The target is a bacterial heavy-metal-associated domain-containing protein.

Target sequence: MKENNISRYAEKKENALMETVVLKVSGMETEKDPKKVRRAAKQFEGVSKVTVNQETGEVEVGFEPPATLNVIKLAIEEEGFTVSE

Starting nanobody binder, numbered sequentially: QVQLVESGGGLVQAGGSLRLSCVVSGSDISNYFMGWYRQAPGKQRELVAAIFRRGSLYYVDSVKGRFTISKDNAKKTVYLQMNSLKPEDTADYFCNLDNLEGSRLVVWGQGTQVTVSS

Every structure and binding outcome here is a computed prediction, not a measurement.

## Variant 1

The binder receives R54N in CDR2, with L100P and E101K in CDR3. R54 hydrogen-bonds to target E78, L100 touches target R39 and Q43, and E101 grazes R39. The variant is expected to be a much weaker binder than the start. No reliable binding geometry emerges, so the cause is uncertain, though proline may distort the loop.

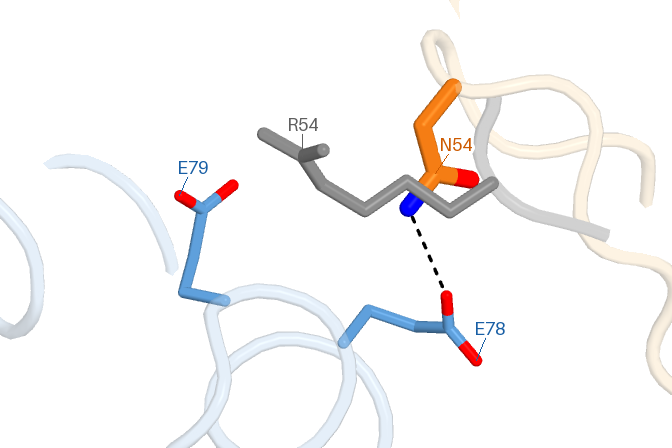
R54N near target E78 and E79, with the old side chain gray, the new one orange and target residues blue. The close-ups each come from a single predicted structure, whose polar contacts are dashed; the discussion ignores those that don't recur across predictions.

## Variant 2

R54Y, Y58L and G102E alter residues that respectively bond to target E78, rest on target V71 and L74, and skim target R39. Together they are predicted to destabilize the starting complex greatly. The binder cannot be placed with confidence, leaving no contacts to interpret.

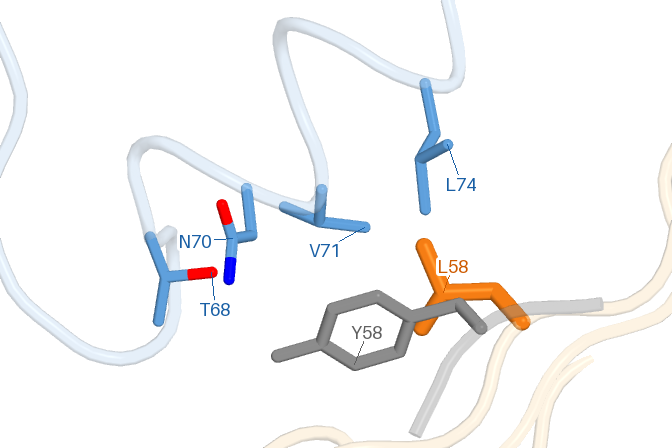
Y58L near target T68, N70, V71 and L74.

## Variant 3

CDR3 takes L100I, G102K and S103D. L100 touches target R39 and Q43, G102 grazes R39, and S103 has no lasting contact. This variant is expected to be a much stronger binder and becomes the best design so far. The binder shifts, I100 packs against target R39, A40, Q43 and E79, and the K102 backbone bonds to R39. Isoleucine's branching may fit this helical surface better, although its effect is not isolated.

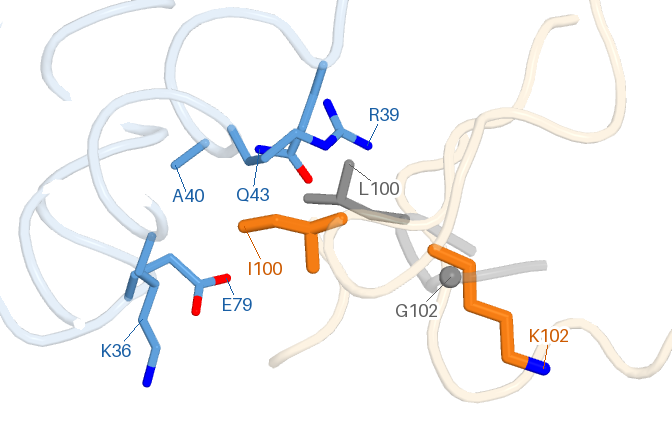
L100I and G102K near target K36, R39, A40, Q43 and E79.

## Variant 4

S56Y changes a CDR2 contact with target E78, while N99H and I100L change residues whose backbones bond to target R39. The set is predicted to be very harmful. Y56 lies against target L74 and E78, but H99 and L100 lose steady contact, suggesting that CDR3 loosens its hold.

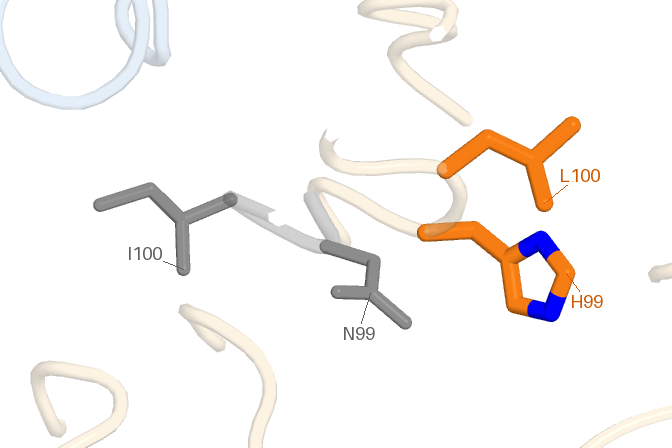
I100L and N99H, with the old binder superimposed on the new pose.

## Variant 5

The mutations are F52V, R54Y and D98T. F52, in CDR2, covers target F44, L74, A75 and E78, while R54 and D98 form salt bridges with target E79 and R39, respectively. A weaker binder is expected. The binder shifts, both bridges disappear and V52 misses F44, perhaps because valine is too small for this largely hydrophobic patch.

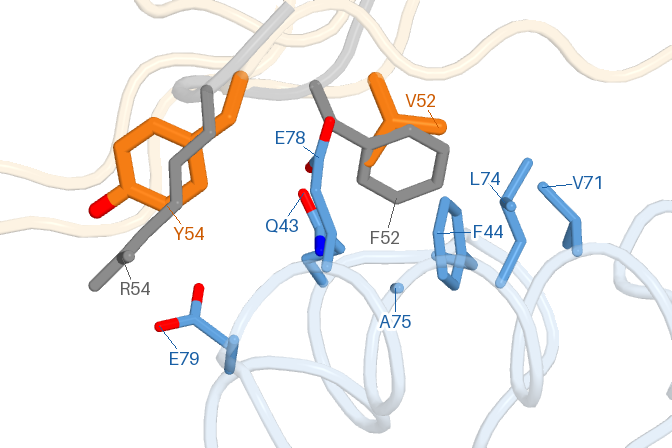
F52V and R54Y near target F44, L74, A75, E78 and E79.

## Variant 6

R53K changes a salt-bridge partner of target E79, and G55N and N99E change residues with backbone bonds to target E78 and R39. The combination is predicted to destabilize the complex. K53 keeps the bridge, but both backbone bonds vanish. A shift also brings binder E101 near target E79, where like charges may repel.

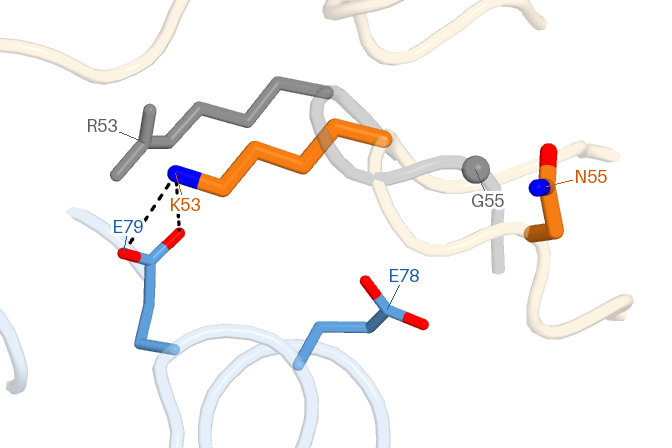
R53K and G55N near target E78 and E79.

## Variant 7

F33M alone replaces a CDR1 ring lying against target Q43 and F44. It is predicted to be harmful. Methionine reaches both residues, yet salt bridges to target E45 and R39 are lost elsewhere. The rigid ring may seat the binder better than a flexible chain.

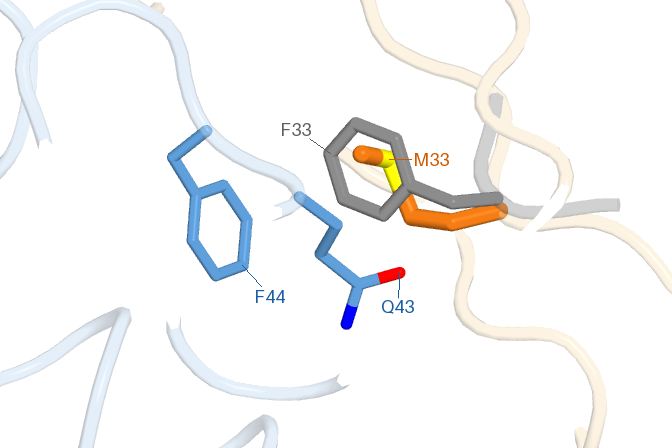
F33M near target Q43 and F44.

## Variant 8

F52N, R54Y and K102E alter the ring on target F44 and L74, a salt bridge to target E79, and a residue bonded to target R39. The result is expected to be a far weaker binder. No dependable pose is found, but polar asparagine is plausibly a poor match for the hydrophobic patch.

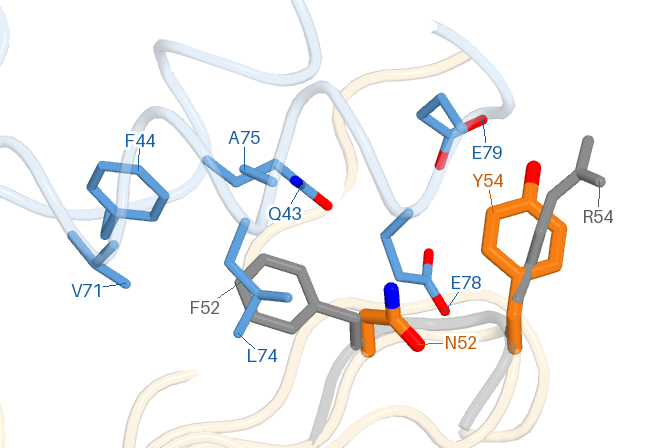
F52N and R54Y superimposed on the earlier pose, near target F44, L74, E78 and E79.

## Variant 9

Y58L alone replaces the CDR2 tyrosine resting on target V71 and L74. It is predicted to destabilize the complex greatly. Leucine keeps both partners, so local contacts do not explain the result, although bonds to target E45 and R39 disappear elsewhere.

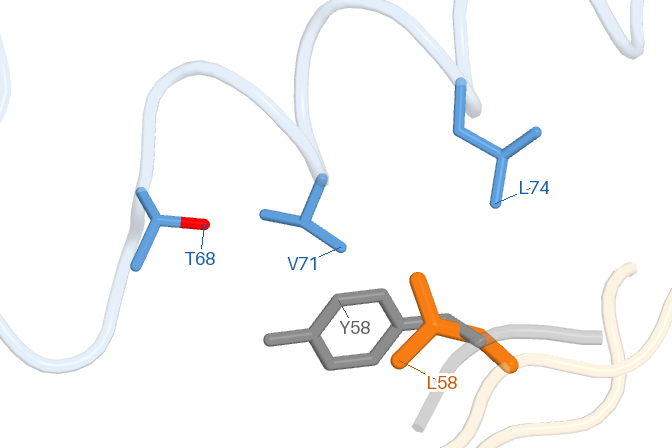
Y58L near target T68, V71 and L74.

## Variant 10

D98N neutralizes a CDR3 aspartate that pairs with target R39 and touches target Q43. The mutation is predicted to be helpful and joins the best design so far. N98 gives up the salt bridge but bonds to the Q43 backbone, and binder R104 now packs against Q43. Unlike a carboxylate, an amide can donate a hydrogen bond, which may suit this helix end.

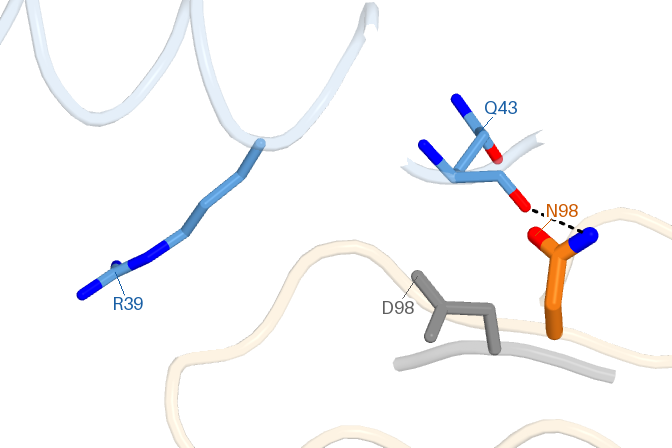
D98N near target R39 and Q43.

## Variant 11

Next come R54F, Y58F and R104K. R54 engages target E78 and E79, Y58 covers target V71 and L74, and R104 bonds to the target backbone at K42 and Q43. A weaker binder is expected. F54 cannot form a salt bridge, and K104 loses its hydrogen bonds while placing positive charge near K42. Either loss could contribute.

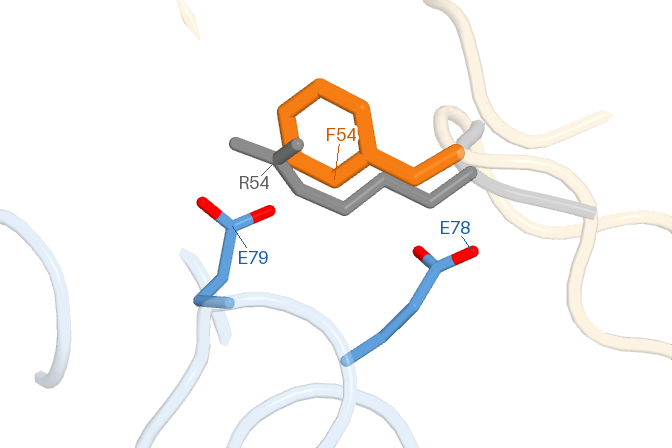
R54F near target E78 and E79.

## Variant 12

S56N, Y58L and N98H change residues touching target E78, the V71 and L74 patch, and Q43, respectively. They are predicted to be very harmful. The replacements keep those partners and even add others, but binder R45 loses its bridge to target E45 and binder G55 its bond to E78. The contacts offer no clear explanation for so large an effect.

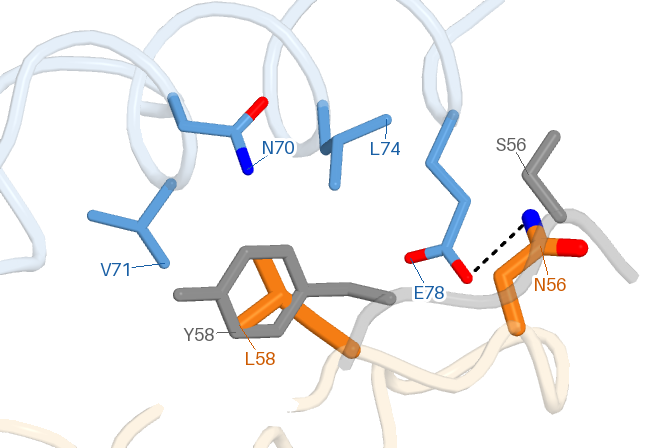
Y58L and S56N near target N70, V71, L74 and E78.

## Variant 13

R53K, S56V and I100L alter a salt bridge to target E79, hydrogen bonds to target E78, and packing against target R39, Q43 and E79. This set is predicted to destabilize the complex severely. K53 keeps its bridge, but V56 loses E78 and L100 retains only Q43. Poorer fit in both loops is a likely cause.

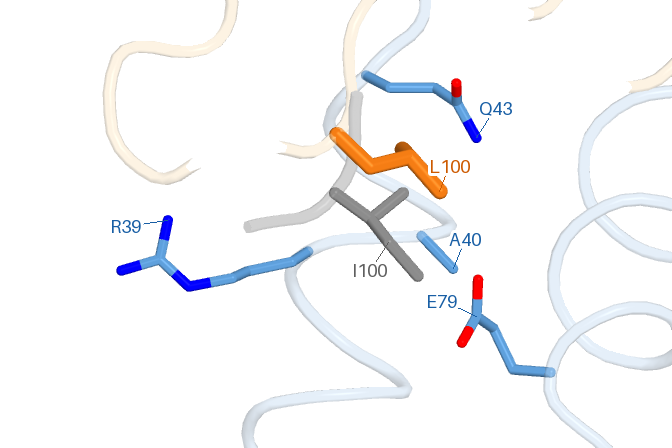
I100L near target R39, A40, Q43 and E79.

## Variant 14

Y58L now accompanies N99S and V106I. Y58 rests on target V71 and L74, N99 grazes target Q43, and V106 has no steady contact. The combination is predicted to stabilize the complex and becomes the best design so far. L58 and S99 keep similar contacts, while I106 reaches target Q43 and E45, and binder F33 and F52 gain V71. Since Y58L alone is unfavorable in an earlier background, the new packing may compensate for it.

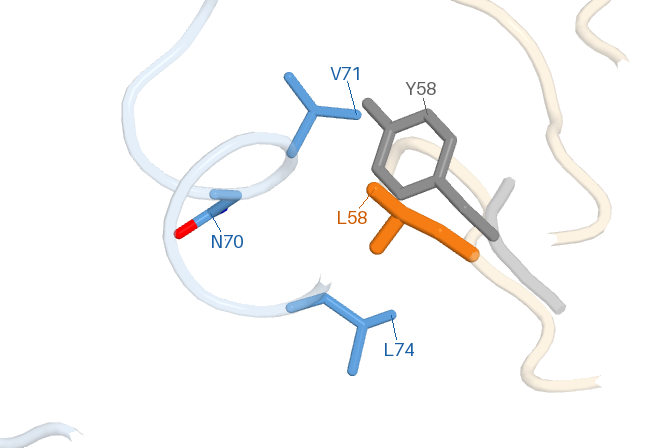
Y58L near target N70, V71 and L74.

## Variant 15

The binder receives F33P, I100L and I106V. F33 touches target F44 and V71, I100 target R39 and Q43, and I106 target Q43 and E45. A much weaker binder is expected. P33 trades V71 for Q43, L100 loses R39, and V106 loses Q43, suggesting that packing suffers at several sites.

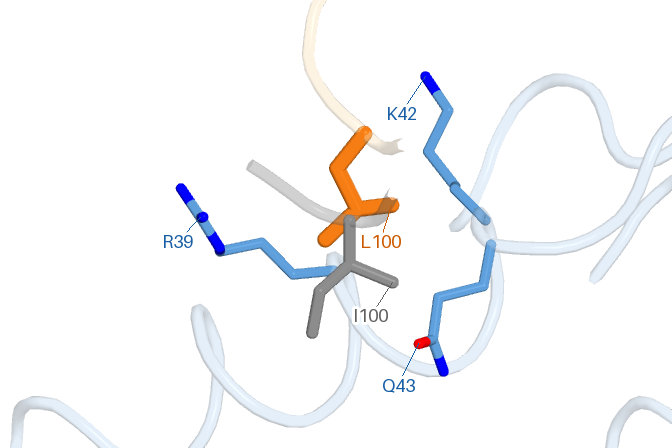
I100L near target R39, K42 and Q43, with the old binder superimposed on the new pose.

## Variant 16

S56G removes a side chain that hydrogen-bonds to target E78. It is predicted to be harmless, but brings no gain and is not kept. Glycine preserves the backbone bond to E78, suggesting that the hydroxyl is dispensable.

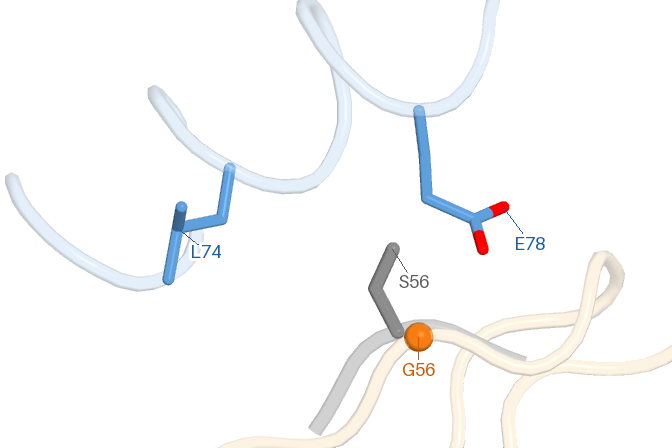
S56G near target L74 and E78.

## Variant 17

L57V shortens a CDR2 residue that only brushes target L74. The complex is predicted to be about as stable as before, and L57 stays. Valine makes the same glancing contact, so this position probably contributes little.

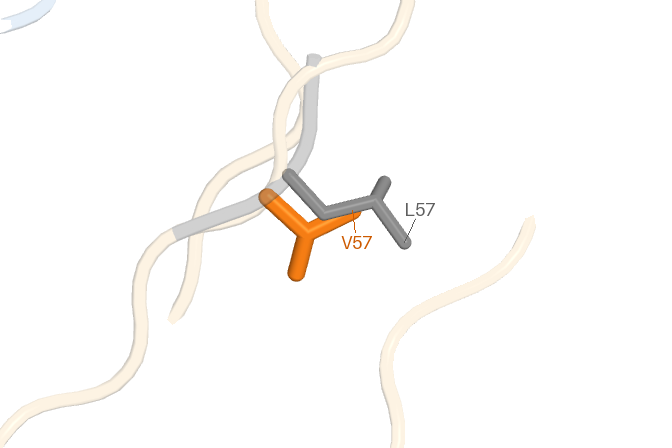
L57V, with no target residue close enough to show.

## Variant 18

F33N, L58Y and I100L change residues packed against target F44 and V71, V71 and L74, and R39 and Q43, respectively. They are predicted to be very harmful. N33 bonds to Q43 instead, Y58 loses L74, and L100 trades R39 for target E79. A new hydrogen bond apparently cannot repay the lost packing.

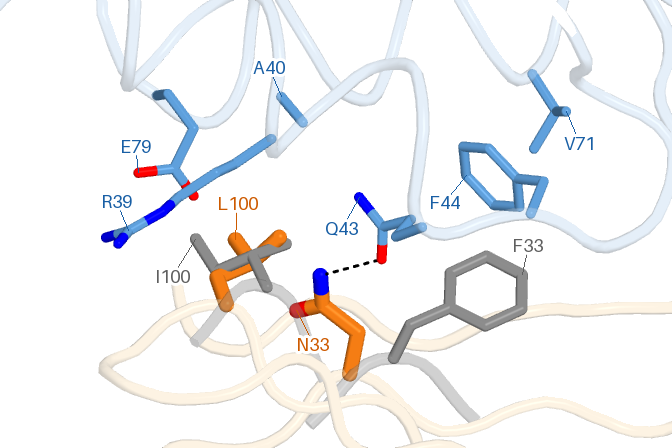
I100L and F33N near target R39, Q43, F44, V71 and E79.

## Variant 19

CDR2 takes R53K, G55P and L57I. R53 pairs with target E79, the G55 backbone bonds to target E78, and L57 skims target L74. The set is predicted to be harmless, without improvement, and is not carried forward. Proline loses the backbone bond, I57 remains peripheral and K53 keeps the salt bridge, suggesting that either positive residue can serve at 53.

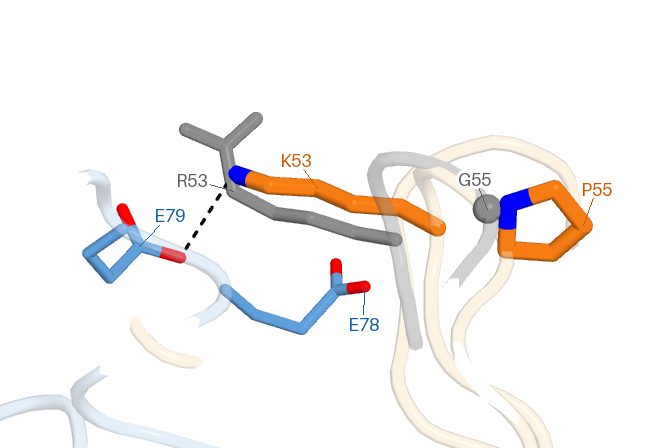
R53K and G55P near target E78 and E79.

## What the target favors

The overall best design is variant 14, carrying Y58L, D98N, N99S, L100I, G102K, S103D and V106I. It is expected to be a much stronger binder than the start.

Final sequence: QVQLVESGGGLVQAGGSLRLSCVVSGSDISNYFMGWYRQAPGKQRELVAAIFRRGSLLYVDSVKGRFTISKDNAKKTVYLQMNSLKPEDTADYFCNLNSIEKDRLIVWGQGTQVTVSS

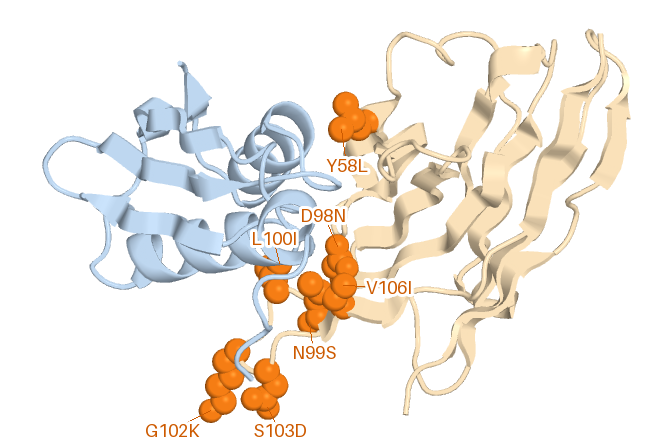
The final complex, with the target pale blue, the binder pale orange and side chains differing from the start as orange spheres.

The predictions favor phenylalanine at binder positions 33 and 52, covering the target's hydrophobic F44, V71, L74 and A75. Leucine or tyrosine at 58 extends this cover, depending on context. Target E78 and E79 suit a CDR2 with backbone hydrogen bonds, positive charge at 53, arginine at 54 and a small residue at 56.

Along target R39 to E45, the predictions favor binder N98 and R104 for bonds to the backbone, and isoleucine at 100 and 106 for packing. Unchanged framework residues Y37, Q44, R45 and W108 complete the interface around target P65 and P66.

The predictions argue against removing the rings at 33 and 52, replacing R54, enlarging S56 or returning to leucine at 100. Of these positions, only 33 has an unfavorable mutation tested alone, so the other cautions rest on recurring patterns among combined mutations.